# Designing a minibinder against an HxlR family transcriptional regulator

The target is an HxlR family transcriptional regulator from Bacteria.

Target sequence: MRRKRLCEDPCPIARSLDVIGDWWSLLIVREALHGTCRFSDFQQRLGLARNILSARLRKLVEQGVLETRPSAERSDHNEYHLTAKGRGLEPVLRALYAWGKENLFAAETASAA

Starting binder, 68 residues: SSSFADLFGGSEEEIKEILRPLAPEMKKSYEENLKALKSDDEDNTELIKANEKNFTGIYDPIMKYINS

Backbone model:
């Protein structure tokens, strides 16, 4: 008997990975939540090559997670800022942080499980 | 009432199943970035250090967890 799936039962987690499904996207969002907005600052904090960071930022803008704003000081430079959709990832990152602290880095902090 | 368990379905094996395909992609991404940093004309010593720190600090604990 063939199992019929009209919509391929997408797990909400799997659907979210279409947006943030590469390693760098979550790290970029984390930095943006901490106030990083300039290309060079993302690059220095994450250690990304120029072409790779550029492609990742473009993807996040296309998916509505970030938006570009002209720099007030340098109009030929863009800043990258979280949208409302992008800020909605904050609980996801907080959950990942809490889980990682408990399960991957048990001795990293004094916090008890 | 969001929690990490709610996001991932709650069971340890379900979490490992999600992480297993992500870990090789993290490593591939690290290696691609390292290659790019070594192939341009600039001295990327500090960026290479940041790339390695970000990668090893997360990848190694994830692999240990998946294999536990």
């Amino acid at each position: 008997m063939r199992r019929k799936r009209l919509c391929e039962d997408p797990c909400p987690i799997a659907r979210s990975l279409d947006v943030i499904g590469d390693w760098w996207s979550l790290l970029i969002v984390r930095e943006a939540l901490h106030g990083t907005c300039r290309f060079s600052d993302f690059q220095q904090r994450l250690g990304l090559a120029r072409n790779i960071l550029s492609a990742r930022l473009r993807k996040l803008v296309e998916q509505g997670v970030l938006e570009t704003r002209p720099s007030a000081e340098r109009s030929d430079h863009n800043e990258y800022h979280l949208t409302a959709k992008g800020r909605g990832l904050e609980p996801v990152l907080r959950a990942l942080y809490a889980w990682g602290k408990e399960n991957l880095f048990a001795a990293e902090t004094a916090s008890a499980a | 009432s969001s929690s990490f368990a709610d996001l991932f379905g709650g069971s340890e094996e379900e979490i490992k199943e999600i992480l297993r395909p992500l870990a090789p992609e993290m490593k591939k991404s690290y290696e691609e970035n390292l290659k790019a940093l070594k192939s341009d004309d600039e001295d990327n010593t500090e960026l290479i250090k940041a790339n390695e720190k970000n990668f090893t600090g997360i990848y190694d604990p994830i692999m240990k967890y998946i294999n536990s």

Every structure here is modelled, and every verdict on binding rests on a predicted score for the interface, not on a measurement.

## The middle of helix 2

The first candidate combines L7Y + N33R + Y65M, and together these swaps are predicted to be strongly harmful. In the starting design, which serves as the template, binder L7 in helix 1 only grazes the target's I13. N33, in the middle of helix 2, does much more: it lies against target W24, L48 and I52, and its side chain hydrogen-bonds to the backbone of G47 and A49. Y65, near the end of helix 3, rests on target W99 and L104. With all three swapped, the model can't place the binder reliably, so there are no new contacts to read. A likely contributor is N33R, which puts a long, charged side chain where a compact amide had fitted, but the three swaps aren't separated. The template stays as it was.

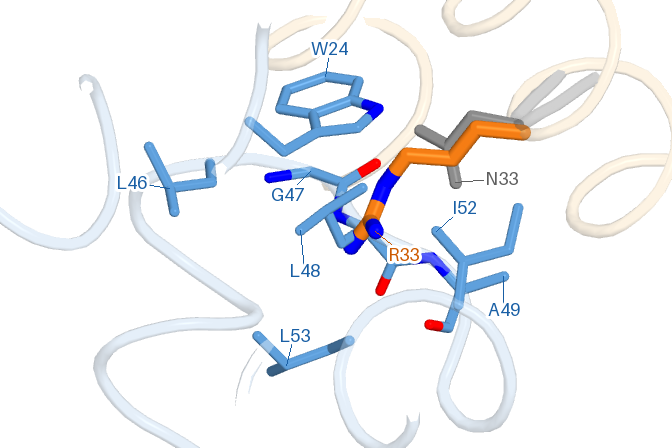
N33R, with the new side chain in orange laid onto the earlier design's pose, the old one in gray, and target residues including W24, G47, L48, A49 and I52 in blue. Only one of the repeated predictions is pictured each time, with dashes for its possible hydrogen bonds; the text goes by what most predictions agree on, which may be fewer bonds.

Next comes I18V, a single swap in the first half of helix 2, predicted to be harmless. Neither isoleucine nor valine makes a lasting contact with the target here, and the two are similar greasy side chains, so a flat result is unsurprising. The template is unchanged.

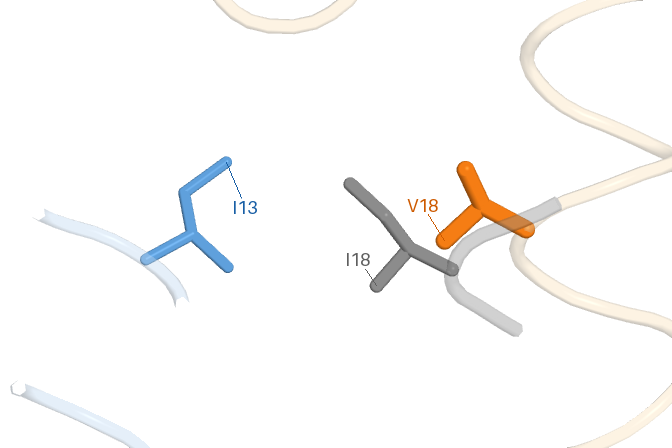
I18V in close-up, with target residue I13 drawn.

## The loop and the start of helix 3

L22F + D40E + A50T touches three places at once, and the combination is predicted to be helpful. At position 22 in helix 2, leucine has no steady partner, while phenylalanine lies against target W23. In the loop between helices 2 and 3, D40 reaches nothing; E40 rests on target A49, and its side chain hydrogen-bonds to the backbone of R50. At position 50 in helix 3, alanine only brushes target Q44, R45, L46 and G47, whereas threonine sits firmly on L46 and G47. Each swap adds contact, probably because each side chain is larger than the one it replaces, but this candidate can't say which matters most. All three are carried forward in the new template.

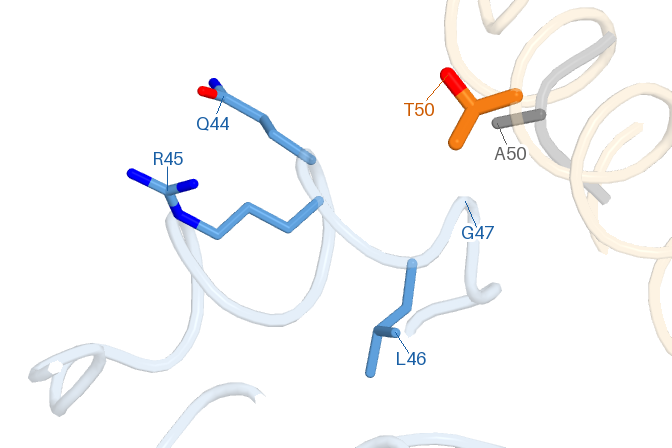
A50T in close-up, with target residues Q44, R45, L46 and G47 drawn.

L47Y, at the start of helix 3, is predicted to be harmless. Leucine lies on target Q43, Q44 and G47, and tyrosine covers the same three residues. The likely reading is that this patch accepts either a greasy or an aromatic side chain. The template keeps L47.

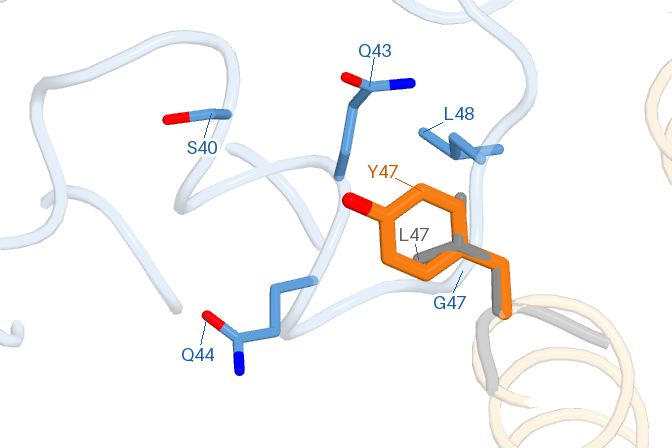
L47Y in close-up, with target residues including Q43, Q44 and G47 drawn.

## Positions 33 to 40, facing target residues 47 to 52

The candidate N33E + L37I + E40K + K64R is predicted to be strongly harmful. In the template, N33 holds the contacts described earlier, L37 in helix 2 sits on target A49, and E40 touches A49 and the backbone of R50. K64 in helix 3 merely skims target E108. With the four swaps in place, the model no longer gives a dependable arrangement. One plausible cause is E40K, which swaps a negative charge for a positive one beside the target's arginine, R50. Since N33E also alters a well-connected residue, the blame can't be assigned, and the template stands.

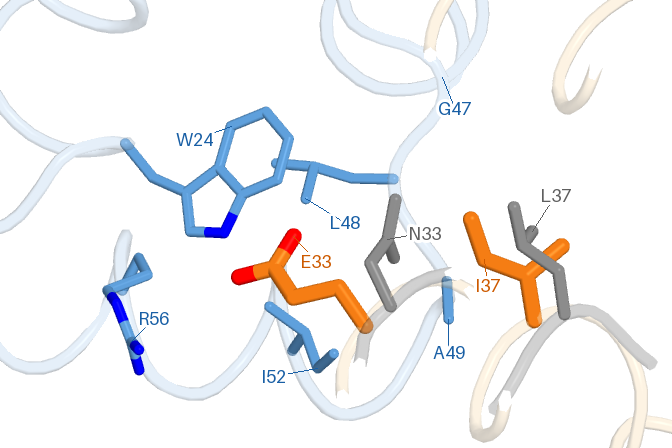
N33E and L37I laid onto the earlier design's pose, with target residues including W24, G47, L48, A49 and I52 drawn.

Taken alone, L37V is predicted to be harmless. Valine keeps the contact with target A49 that leucine made. Elsewhere in the model, binder F8 settles on target I13, and binder N51 gains contact with W24 and a side-chain hydrogen bond to the backbone of L46, yet the prediction doesn't move. Valine is probably still large and greasy enough for this spot. The template keeps L37.

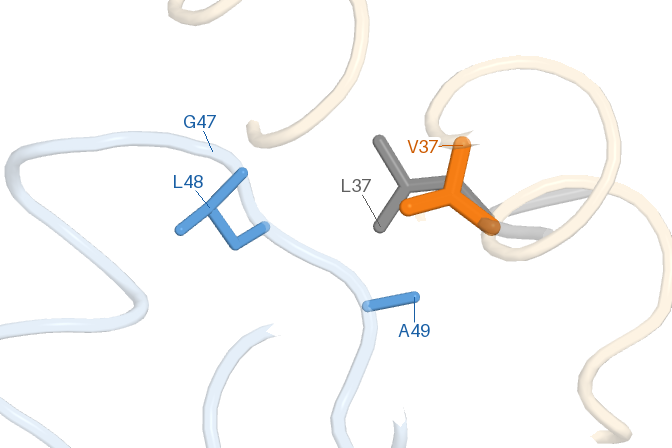
L37V in close-up, with target residues G47, L48 and A49 drawn.

E52K, in helix 3, is predicted to be helpful. Neither the glutamate nor the lysine has a steady contact with the target. The one change seen elsewhere is binder F8 coming to rest on target I13, far from the swap along the chain. The contacts don't explain the gain. K52 joins the template.

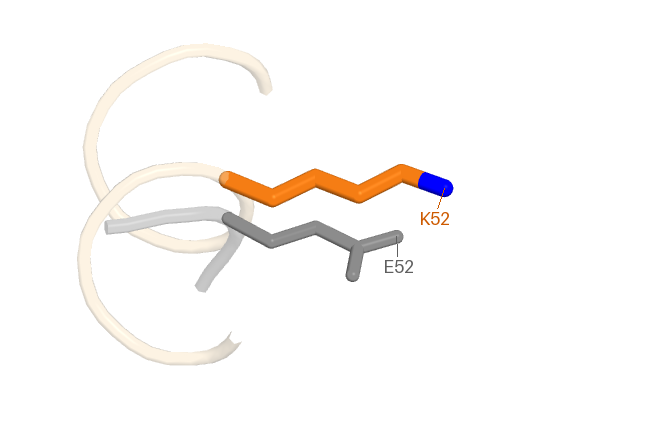
E52K in close-up, with no target residue close enough to be drawn.

E25D, in helix 2, is predicted to be harmless, even though the model shows something new: E25 has no steady partner in the template, while D25 forms a salt bridge with target R3. An extra charge pair evidently need not shift the prediction. The template keeps E25.

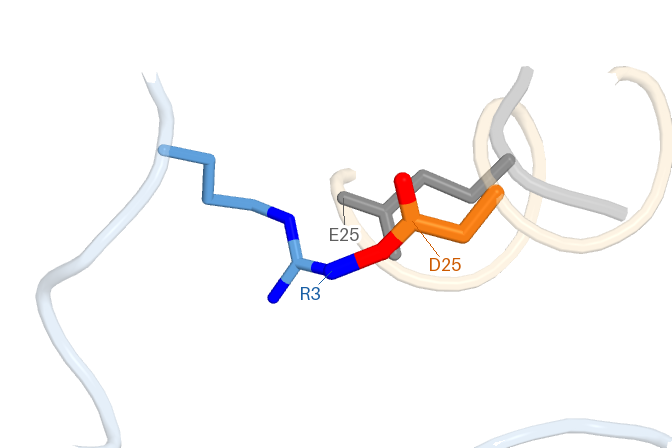
E25D in close-up, with target residue R3 drawn.

With G9T + E32K + L37S + E40D, the result is predicted to be strongly harmful. Position 9, in the loop after helix 1, has no steady contact before or after. K32 does better than E32, moving from a glancing touch on target I52 to a settled one. S37, however, only skims A49, where L37 sat firmly. In the current template E40 also forms a salt bridge with target R50, and D40 loses that along with the hydrogen bond and the contact with A49. The binder also settles differently on the target: its N51 gains G47 and the backbone of L46, while N33 lets go of I52. The lost contacts at 37 and 40 are the likeliest cause, though the swaps came together. The template is unchanged.

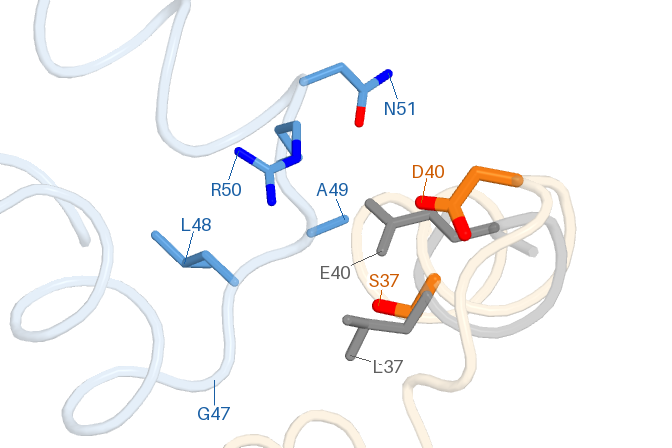
E40D and L37S in close-up, with target residues G47, L48, A49, R50 and N51 drawn.

## The target's tryptophans W23, W24 and W99

A5E + I15G + F22Y is another candidate predicted to be strongly harmful. A5, in helix 1, has no steady contact with either side chain. I15, at the start of helix 2, lies on target W99, and G15 leaves that tryptophan uncovered. F22 has a light touch on W23 in this template, and Y22 loses it, although binder S29 moves onto W23. The plainest inference is that glycine has no side chain to offer W99, but F22Y and A5E may add to the damage. None of the three is kept.

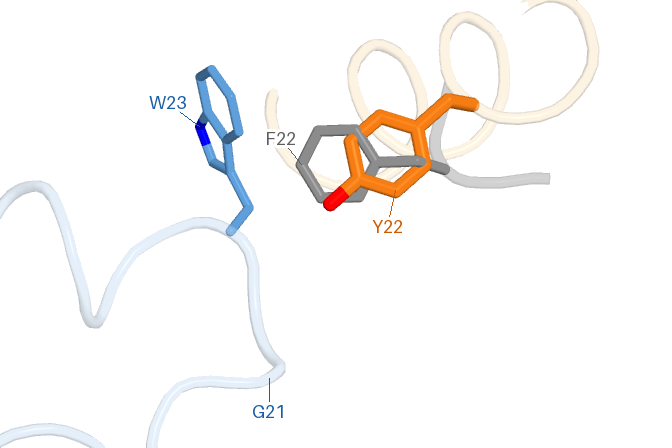
F22Y in close-up, with target residues G21 and W23 drawn.

For E14Q + S29I + L37Y + I62Y, the prediction is again strongly harmful. E14 has no steady target contact in the template. S29 lightly touches target W23 and W24, L37 sits on A49, and I62 in helix 3 lightly touches L104. The model finds no trustworthy placement for the swapped version. Three of the four swaps bring in a bulkier side chain, so crowding is a fair guess, but no single one can be blamed. The template stays.

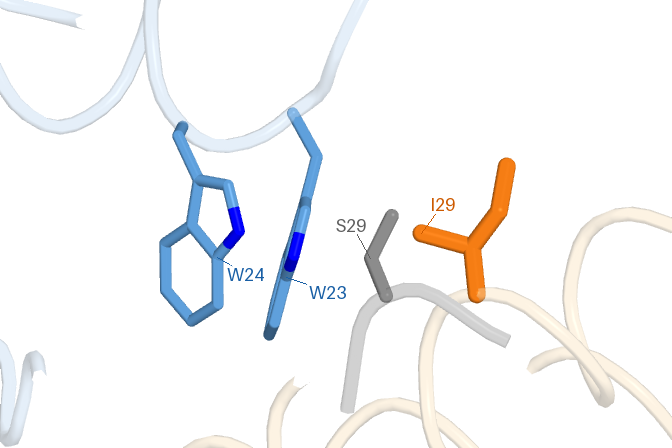
S29I laid onto the earlier design's pose, with target residues W23 and W24 drawn.

## Target R50 and its neighbours

E40D now appears alone, and it is predicted to be harmful. E40 rests on target A49, hydrogen-bonds through its side chain to the backbone of R50, and forms a salt bridge with R50; D40 does none of this. The charge is the same and the side chain is one carbon shorter, so reach is the likely difference. This also suggests that D40E did at least part of the work in the earlier helpful trio. The template keeps E40.

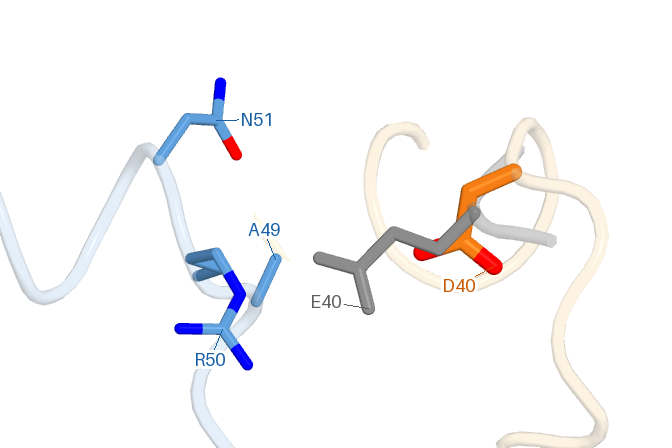
E40D in close-up, with target residues A49, R50 and N51 drawn.

The next candidate, E17R + S29A + L37D + I62K, is predicted to be strongly harmful. In the template, E17 in helix 2 grazes target R5, S29 grazes W23 and W24, L37 sits on A49, and I62 grazes L104. After the swaps the model can't settle on a placement. Two greasy side chains, at 37 and 62, become charged, which may well suit their surroundings badly, though the four effects remain tangled. The template is unchanged.

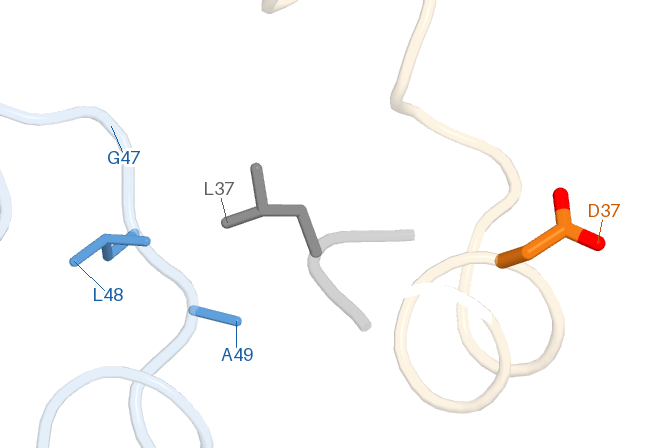
L37D laid onto the earlier design's pose, with target residues G47, L48 and A49 drawn.

## Helix 3 and the ends of the interface

E14D + T50D + N51H + F55R is predicted to be strongly harmful as well. E14 has no steady contact to lose. T50 sits on target L46 and G47, N51 lightly touches W24, L46 and G47, and F55 lies on W23. The swapped binder has no reliable modelled placement. Replacing aromatic F55 with a charged arginine against a tryptophan is one plausible cause among several. The template stands.

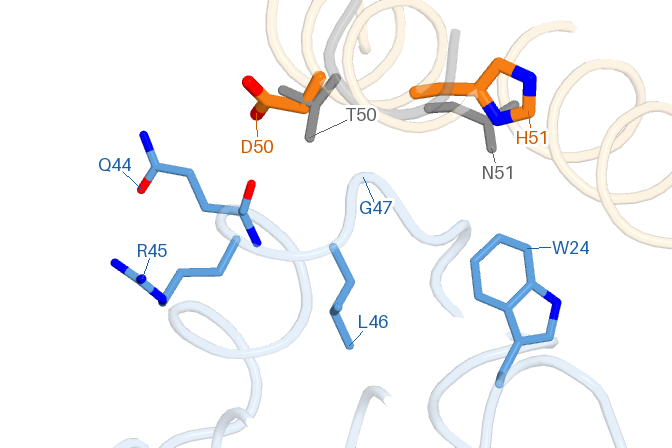
T50D and N51H in close-up, with target residues W24, Q44, R45, L46 and G47 drawn.

E14Q + E32M + L37A + P61T is likewise predicted to be strongly harmful. Position 14 stays without a steady partner, and M32 touches I52 as lightly as E32 did. T61, late in helix 3, keeps proline's contacts with target L104 and F105. A37 has only a faint touch on A49. The binder also shifts in the model: N33 loses W24 and I52, and T50 loses L46, while E40 leans on R50 and N51 on G47. Alanine's small size at 37 may be part of the cause, but that isn't isolated. Nothing is carried forward.

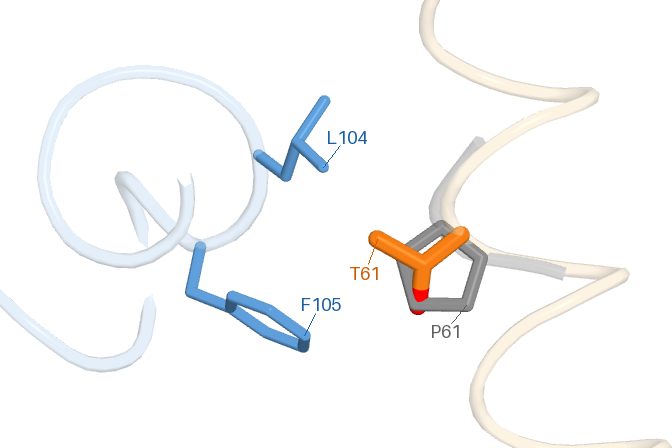
P61T in close-up, with target residues L104 and F105 drawn.

S68Q, at the very end of the chain, is predicted to be harmless. Neither side chain has a steady contact with the target, so there is little for the swap to change. The template keeps S68.

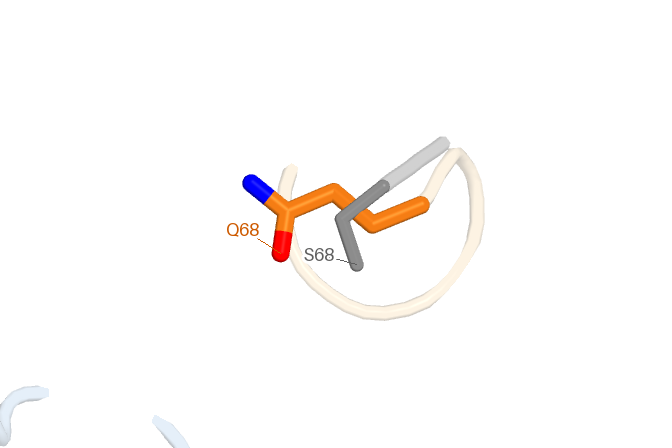
S68Q in close-up, with no target residue close enough to be drawn.

I15V + E17A + P24A + N51S is predicted to be helpful. V15 stays on target W99, as I15 did. A17 trades a faint touch on R5 for one on L6, and position 24 has no steady contact either way. S51 sits firmly on G47, where N51 only grazed W24, L46 and G47. Around them, the backbone of M26 hydrogen-bonds to target W23, S29 also hydrogen-bonds to W23, and N54 comes to lie on it. The smaller serine may fit better beside G47, but the four swaps aren't separated. All four join the template.

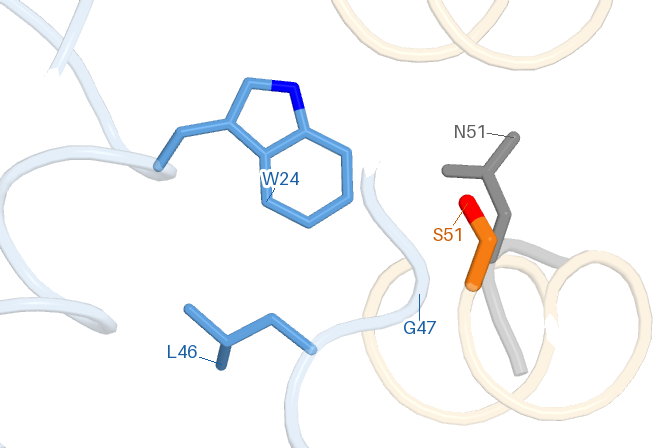
N51S in close-up, with target residues W24, L46 and G47 drawn.

## The whole interface

That template is the best design overall, predicted to be a far stronger binder than the start. It carries I15V, E17A, L22F, P24A, D40E, A50T, N51S and E52K.

Best design: SSSFADLFGGSEEEVKAILRPFAAEMKKSYEENLKALKSEDEDNTELIKTSKKNFTGIYDPIMKYINS

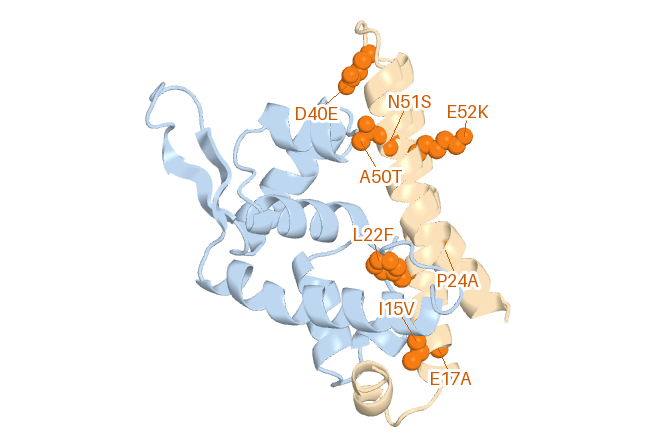
The whole final complex, with the target in pale blue, the binder in pale orange, and the side chains that differ from the start as orange spheres.

## What this target wants from a binder

The predictions favor greasy and aromatic side chains over the target's exposed tryptophans. Binder F22, M26, F55 and I58 cover W23, while F4, V15 and Y65 cover W99. At 15, isoleucine and valine both hold that contact; glycine loses it, in a candidate that fares badly.

Position 33 favors asparagine, which touches W24, L48 and I52 and hydrogen-bonds to the backbone of G47 and A49. Arginine and glutamate there appear only in failing combinations. Position 37 favors leucine or valine on A49. Isoleucine, serine, tyrosine, aspartate and alanine all sit in strongly harmful candidates, but none was tried alone.

The clearest lesson is at 40: keep glutamate for R50, because the shorter aspartate is predicted to be harmful by itself. Beside target G47, leucine or tyrosine serves at 47, and threonine at 50 and serine at 51 belong to the best design. K52 is favored for reasons the contacts don't show.

What to avoid, with the doubt that combined swaps leave, is charge at 33, 37 or 55, and any loss of side-chain reach at 40. Positions 18 and 68 tolerate the single swaps tried, and so does 25, where a new salt bridge brings no predicted gain.